# Designing a nanobody against an L7Ae-like ribosomal protein

The target was the 50S ribosomal protein L7Ae-like protein from a Clostridia bacterium.

Target sequence: MLMHRLKDAEEKVVGYKQALKAIERGRAQLVFLADNAPENLRVSILEMCQNRGVAIVEVASMTDLGKACGIQVDASVAAILNPHHHNS

Starting nanobody, numbered sequentially along the chain: QVQLVESGGGLVQAGGSLRLSCAASGSISSNNPMGWYRQAPGKQRELVAAIAGDGNIIYADSVKGRFTLSRDNAKNTVYLQMNSLKPEDTAVYYCNVQKLRLYWGQGTQVTVSS

Backbone model:
Amino acid sequence: MLMHRLKDAEEKVVGYKQALKAIERGRAQLVFLADNAPENLRVSILEMCQNRGVAIVEVASMTDLGKACGIQVDASVAAILNPHHHNS
Amino acid sequence: QVQLVESGGGLVQAGGSLRLSCAASGSISSNNPMGWYRQAPGKQRELVAAIAGDGNIIYADSVKGRFTLSRDNAKNTVYLQMNSLKPEDTAVYYCNVQKLRLYWGQGTQVTVSS
């Protein structure tokens, strides 16, 4: 399951601002976005992911996403990051 | 605004193969991620495979090595070649394209019998 990949991911960010920065900087491999997150946050993430071609996985609730991230609070957005290494 | 046409589902014996197709119409480009999700009865919908705008392909661990996603950019069409099918692959498979929101196809049933 992809949610298990988020839970086990060594390099991830949790939260709207951190995810947005990661997407903008080309660091986000896969973005998780909660269906019940505030609409303005959802729109901003979707727009940035569209601009960068980053895939989004929708998650049913912020509660489910928070649990998948291993935190005791709700999360609206999370991202698994690309490995830092890059061959040309 | 965006419309998706899925095809290729059906009934197949375990070990068999199927090829799913999904053509997207409307205002999209190769920069818009496309992919396949599936939902079995009583389970949450899960990503099977997706191709990002940069061409990178992401597979669920459960299908890696058995399923191959490809994209024809000229036709805005993705294909999912499903080999070595198992009964646990039985689900409704949904095509998806990502723009300013996620667009979904109506789904196609894949049933793998033992």

All structures and outcomes here were computed by a structure prediction model, and none was tested experimentally.

## Step 1: Tyrosine 59 to tryptophan

Changing tyrosine 59 to tryptophan in CDR2 was predicted to be neutral, so the starting design remained the parent, the best design so far. Both residues hydrogen-bonded to the target's Arg5 through their backbone, an interaction that needs no particular side chain.

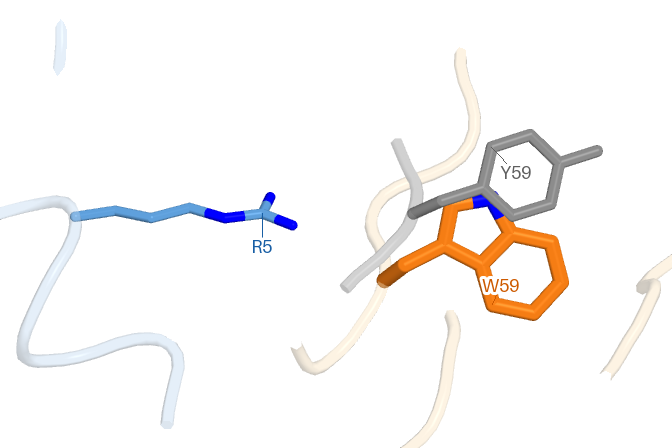
Tyrosine 59 to tryptophan near target Arg5, with the old side chain gray, the new one orange and target residues blue. The close-ups each come from a single predicted structure, whose polar contacts are dashed; only those that persist from model to model count as bonds in the text.

## Step 2: Lysine 99 to valine

With lysine 99 changed to valine in CDR3, the design scored far below the parent and was dropped. The lysine had only grazed the target's Leu46 and Gln50, yet the variant could not be placed reliably. Such light contacts did not explain the loss; perhaps a branched residue disturbed the loop's shape.

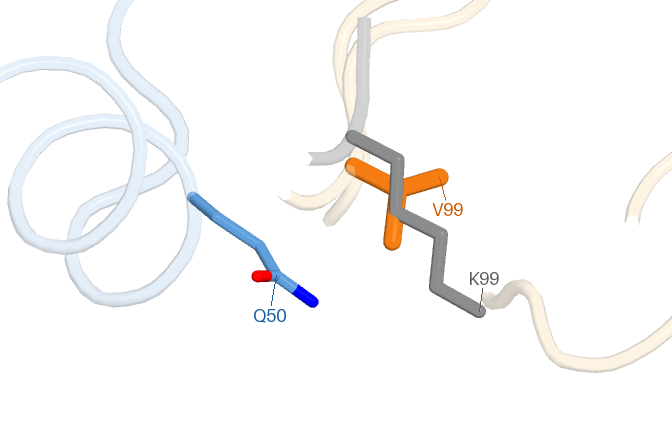
Lysine 99 to valine, with target Gln50.

## Step 3: Leucine 102 to isoleucine

The CDR3 change of leucine 102 to isoleucine scored level with the parent, which stayed. Leucine lay against the target's Glu58, and isoleucine touched Leu46 as well. Either hydrophobic shape seemed to serve.

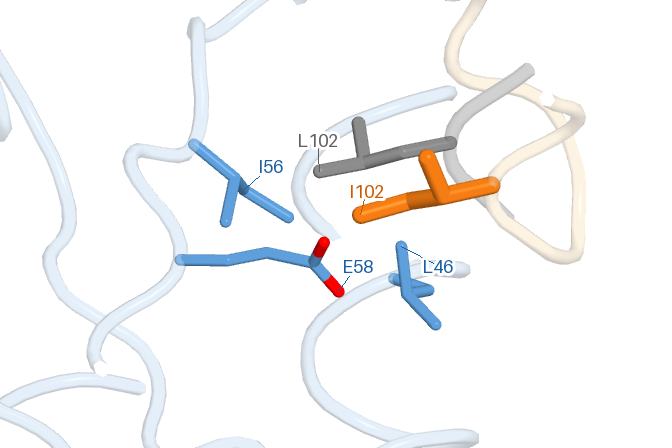
Leucine 102 to isoleucine, with target Leu46, Ile56 and Glu58.

## Step 4: Leucine 100 to glycine

Changing leucine 100 to glycine, also in CDR3, was predicted to be strongly deleterious and was discarded. Leucine had rested on Glu47 and Gln50 in a target helix, with a backbone hydrogen bond to Gln50. The variant had no dependable binding position, probably because glycine removed the packing surface and loosened the loop.

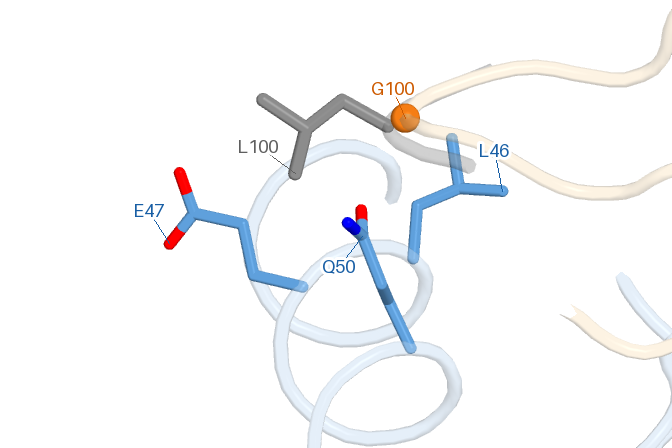
Leucine 100 to glycine, with target Leu46, Glu47 and Gln50.

## Step 5: Leucine 100 to isoleucine

Leucine 100 to isoleucine was predicted to be neutral and was not kept. Isoleucine retained the packing on target Glu47 and the backbone bond to Gln50, though it no longer packed against Gln50. Elsewhere, the binder's Tyr37 and Arg45 gained polar contacts with target Glu58, and its Leu102 reached target Leu46, without net benefit.

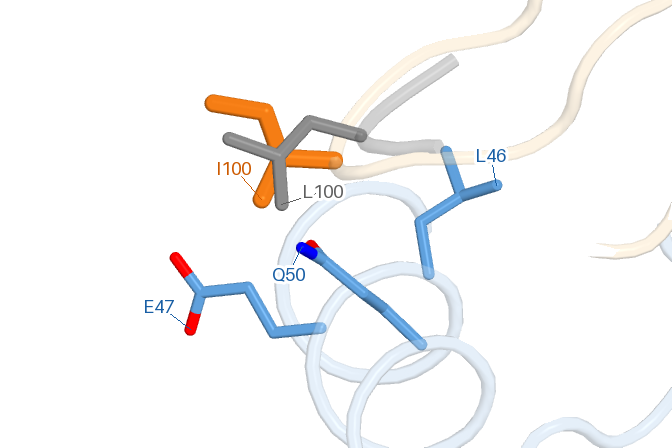
Leucine 100 to isoleucine, with target Leu46, Glu47 and Gln50.

## Step 6: Asparagine 56 to glutamine

In CDR2, asparagine 56 to glutamine left the predicted binding about the same, and the parent stood. The longer amide turned a faint contact with the target's Gln29 into a hydrogen bond. Meanwhile the binder's Tyr59 lost its bond to target Arg5, which may have offset any gain.

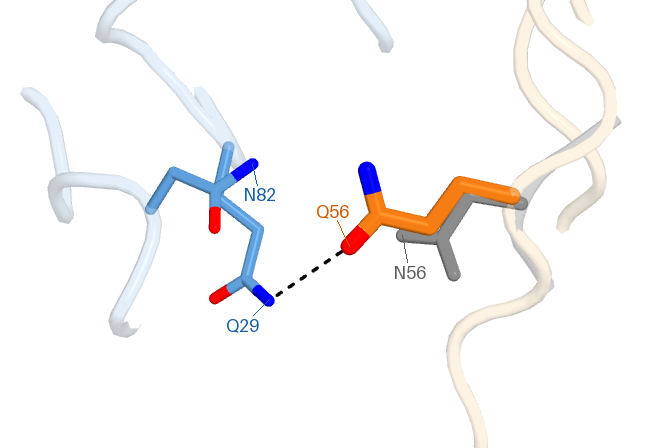
Asparagine 56 to glutamine, with target Gln29 and Asn82.

## Step 7: Tyrosine 59 to asparagine

Tyrosine 59 to asparagine scored on a par with the parent and was set aside. The backbone bond to target Arg5 gave way to glancing contacts with Leu2 and Arg5. Apparently neither that bond nor the aromatic ring was essential.

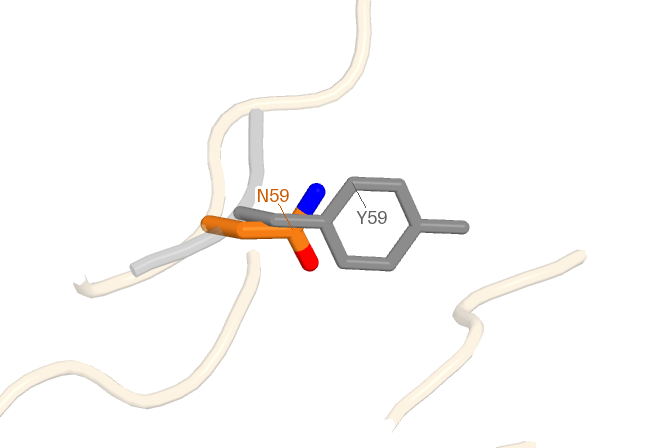
Tyrosine 59 to asparagine, with no target residue close enough to draw.

## Step 8: Isoleucine 58 to phenylalanine

Changing isoleucine 58 to phenylalanine in CDR2 was predicted to be beneficial, and this design became the parent. Isoleucine had touched Leu30 on a target strand, whereas the broader ring covered both Gln29 and Leu30, plausibly burying more nonpolar surface.

In the binder's framework, Leu47 gained packing on target Val57, Tyr37 hydrogen-bonded to the backbone of target Glu58, and Arg45 formed a salt bridge with that glutamate. Binder Tyr59 lost its bond to target Arg5. The Glu58 contacts had also appeared in the neutral step 5, so they were unlikely to explain the gain alone.

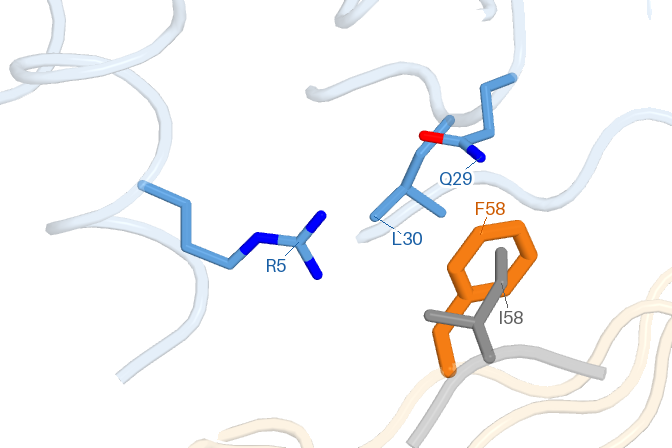
Isoleucine 58 to phenylalanine, with target Arg5, Gln29 and Leu30.

## Step 9: Proline 33 to leucine

The CDR1 change of proline 33 to leucine scored far below the new parent and was rejected. Proline had sat against Gly53 and Ala55 in a target loop, and with leucine the model found no convincing complex. Proline's compact ring restrains the backbone, so both fit and loop shape may have suffered.

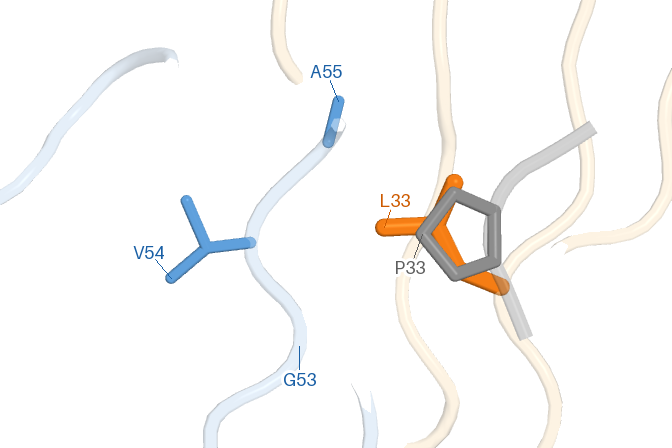
Proline 33 to leucine, with target Gly53, Val54 and Ala55.

## Step 10: Proline 33 to valine

The design with proline 33 changed to valine was predicted to bind much more weakly and was dropped. Valine kept the contact with target Ala55 but lost Gly53. The binder gained packing from Phe58 to target Ala55, plus a Tyr59 backbone bond and an Asp61 salt bridge to target Arg5, but these did not compensate. Since valine is close to proline in size, bulk alone seemed an insufficient explanation.

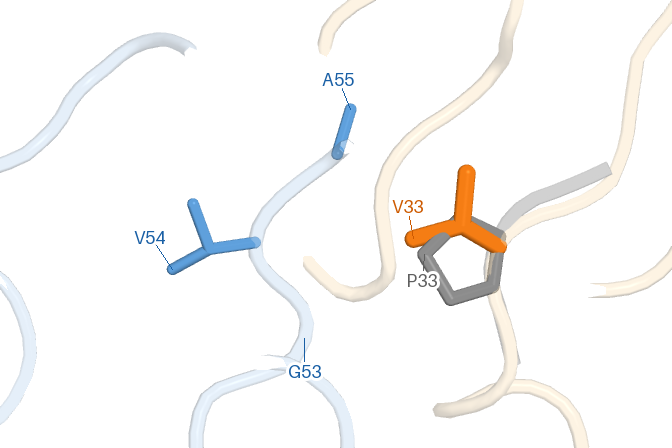
Proline 33 to valine, with target Gly53, Val54 and Ala55.

## Step 11: Glycine 53 to phenylalanine

With glycine 53 changed to phenylalanine in CDR2, the design was predicted to bind much more tightly and took over as parent. The glycine had made a backbone-to-backbone hydrogen bond with the target's own Gly53. In its place, the ring spread over target Gln50, Gly53, Val54 and Ala55. Small loop residues leave surface accessible to a flat ring, and covering it probably drove the gain.

The binder's Gln44 and Trp104 also gained packing on target Ala60 and Glu58, respectively. These gains came despite binder Asn31 and Leu100 losing their hydrogen bonds to target Gln50, and binder Leu47 leaving target Leu2.

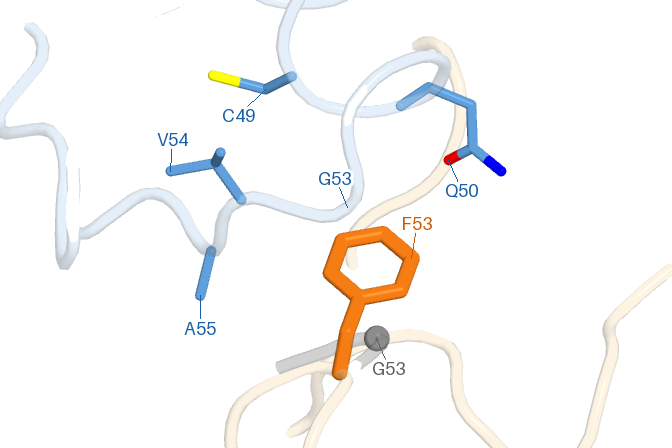
Glycine 53 to phenylalanine, with target Cys49, Gln50, Gly53, Val54 and Ala55.

## Step 12: Proline 33 to tyrosine

Proline 33 to tyrosine was predicted to be severely deleterious, so proline stayed. In this parent it packed against target Ala55, while the tyrosine variant had no reliable placement. Crowding may have contributed, but the similar losses with leucine and valine suggested a need for proline's particular geometry.

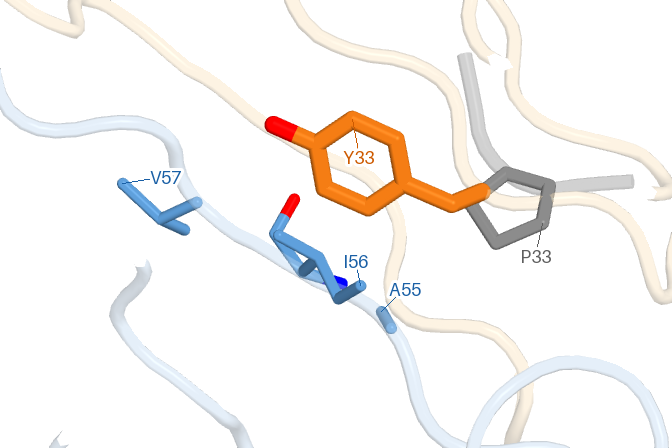
Proline 33 to tyrosine, laid onto the parent's pose, with target Ala55, Ile56 and Val57.

## Step 13: Asparagine 32 to glutamine

Asparagine 32 to glutamine in CDR1 scored above the parent and was carried forward. Asparagine had only brushed the target's Gln50, whereas glutamine hydrogen-bonded to it. The extra methylene probably brought the amide within reach, and unlike in step 6, no contact was lost elsewhere.

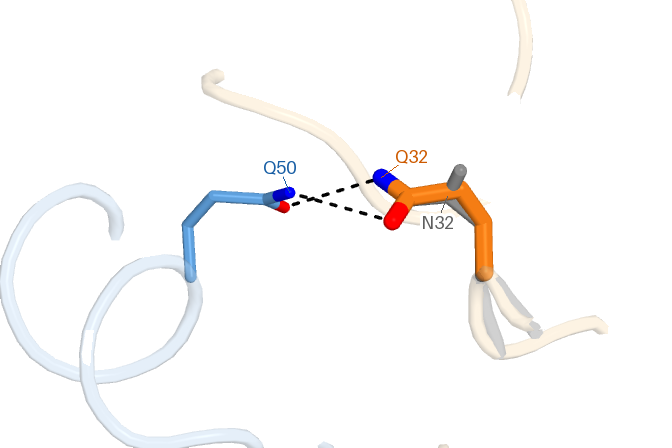
Asparagine 32 to glutamine, with target Gln50.

## Step 14: Glutamine 98 to valine

Changing glutamine 98 to valine in CDR3 scored far below the parent and was not adopted. Glutamine had hydrogen-bonded to the backbone of target Val54 and Ile56 while packing against Ala55 and Ile56. Valine's side chain cannot form such bonds, which may be why no credible complex emerged.

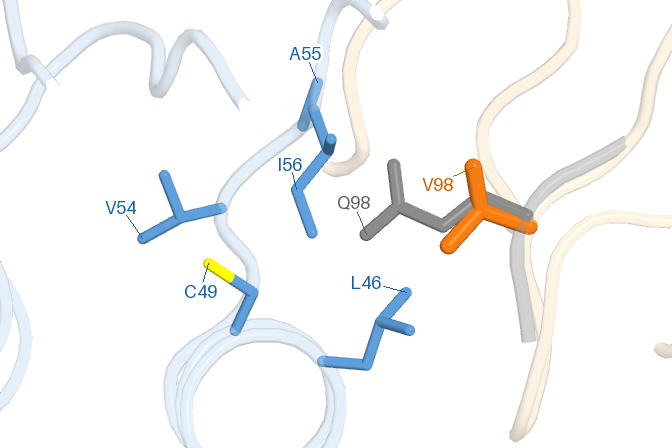
Glutamine 98 to valine, laid onto the parent's pose, with target Leu46, Cys49, Val54, Ala55 and Ile56.

## Step 15: Glutamine 98 to serine

Glutamine 98 to serine was predicted to be strongly deleterious and was discarded. Again the binder could not be positioned with confidence. Serine is polar, but its short hydroxyl side chain presumably could not replace an amide that bridged the backbone of target Val54 and Ile56.

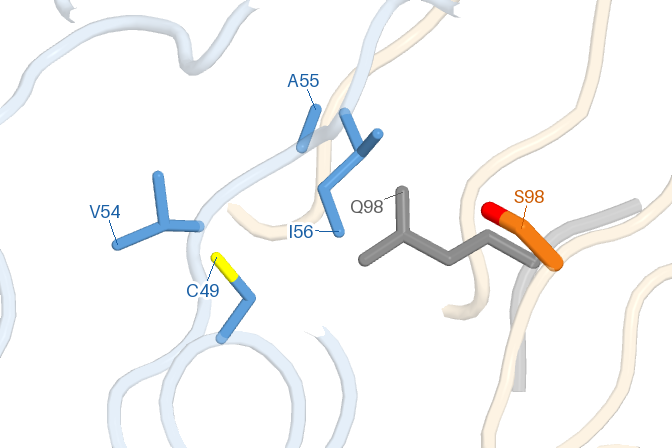
Glutamine 98 to serine, laid onto the parent's pose, with target Cys49, Val54, Ala55 and Ile56.

## Step 16: Leucine 100 to methionine

Leucine 100 to methionine scored about even with the parent, which was retained. Both residues packed against target Glu47 and Gln50. Taken with isoleucine and glycine, this suggested that hydrophobic bulk mattered more than exact shape.

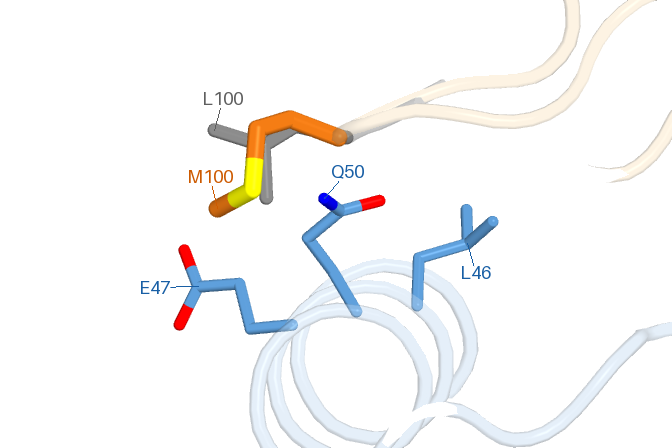
Leucine 100 to methionine, with target Leu46, Glu47 and Gln50.

## Step 17: Tyrosine 59 to phenylalanine

The change of tyrosine 59 to phenylalanine was predicted to be neutral, leaving the parent in place. Each ring merely skimmed the target's Leu2, so the hydroxyl seemed dispensable.

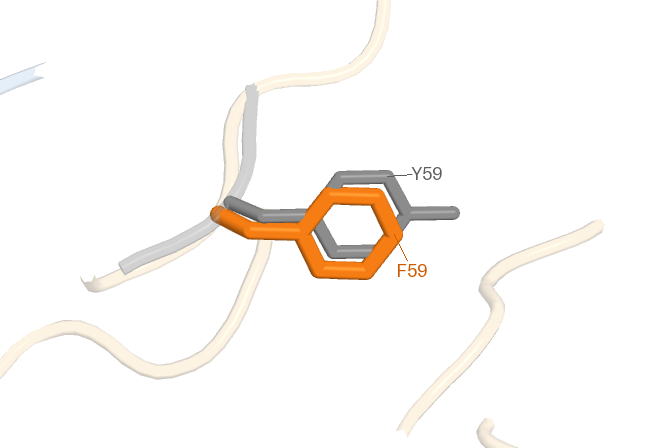
Tyrosine 59 to phenylalanine, with no target residue near enough to draw.

## What the target wants from a binder

The best design came from step 13 and carried three changes: isoleucine 58 to phenylalanine, glycine 53 to phenylalanine and asparagine 32 to glutamine. It scored far above the start, with a confidently predicted interface.

Final sequence: QVQLVESGGGLVQAGGSLRLSCAASGSISSNQPMGWYRQAPGKQRELVAAIAFDGNIFYADSVKGRFTLSRDNAKNTVYLQMNSLKPEDTAVYYCNVQKLRLYWGQGTQVTVSS

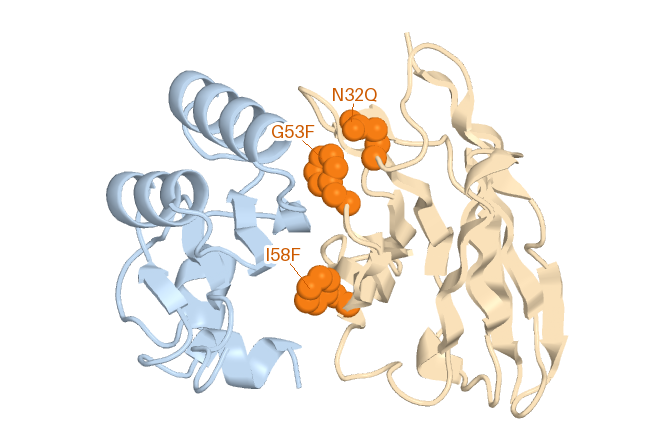
The final complex, with the target pale blue, the binder pale orange and the side chains that differ from the start as orange spheres.

The predictions favored a binder that gripped the target's stretch from Gly53 to Ile56. This called for a long amide, binder Gln98, to bond to the target backbone, and the compact binder Pro33 against target Ala55. Aromatic rings were favored at two binder positions: Phe53 over target Gln50, Gly53 and Val54, and Phe58 over target Leu2, Gln29 and Leu30.

Along the target helix, the predictions favored binder Gln32 for reaching Gln50 and a sizeable hydrophobic residue at binder position 100 against Glu47. Leucine or isoleucine served at binder position 102, against target Leu46 and Glu58. The framework's Tyr37, Arg45 and Trp104 also met target Glu58, though they were never varied. Binder position 59 tolerated every replacement tried.

The predictions argued against replacing binder Pro33, shortening Gln98, removing the side chain of Leu100 or putting valine in place of Lys99. Extra contacts alone did not guarantee a better prediction, and the largest gain came from covering target surface with a ring, even at the cost of hydrogen bonds.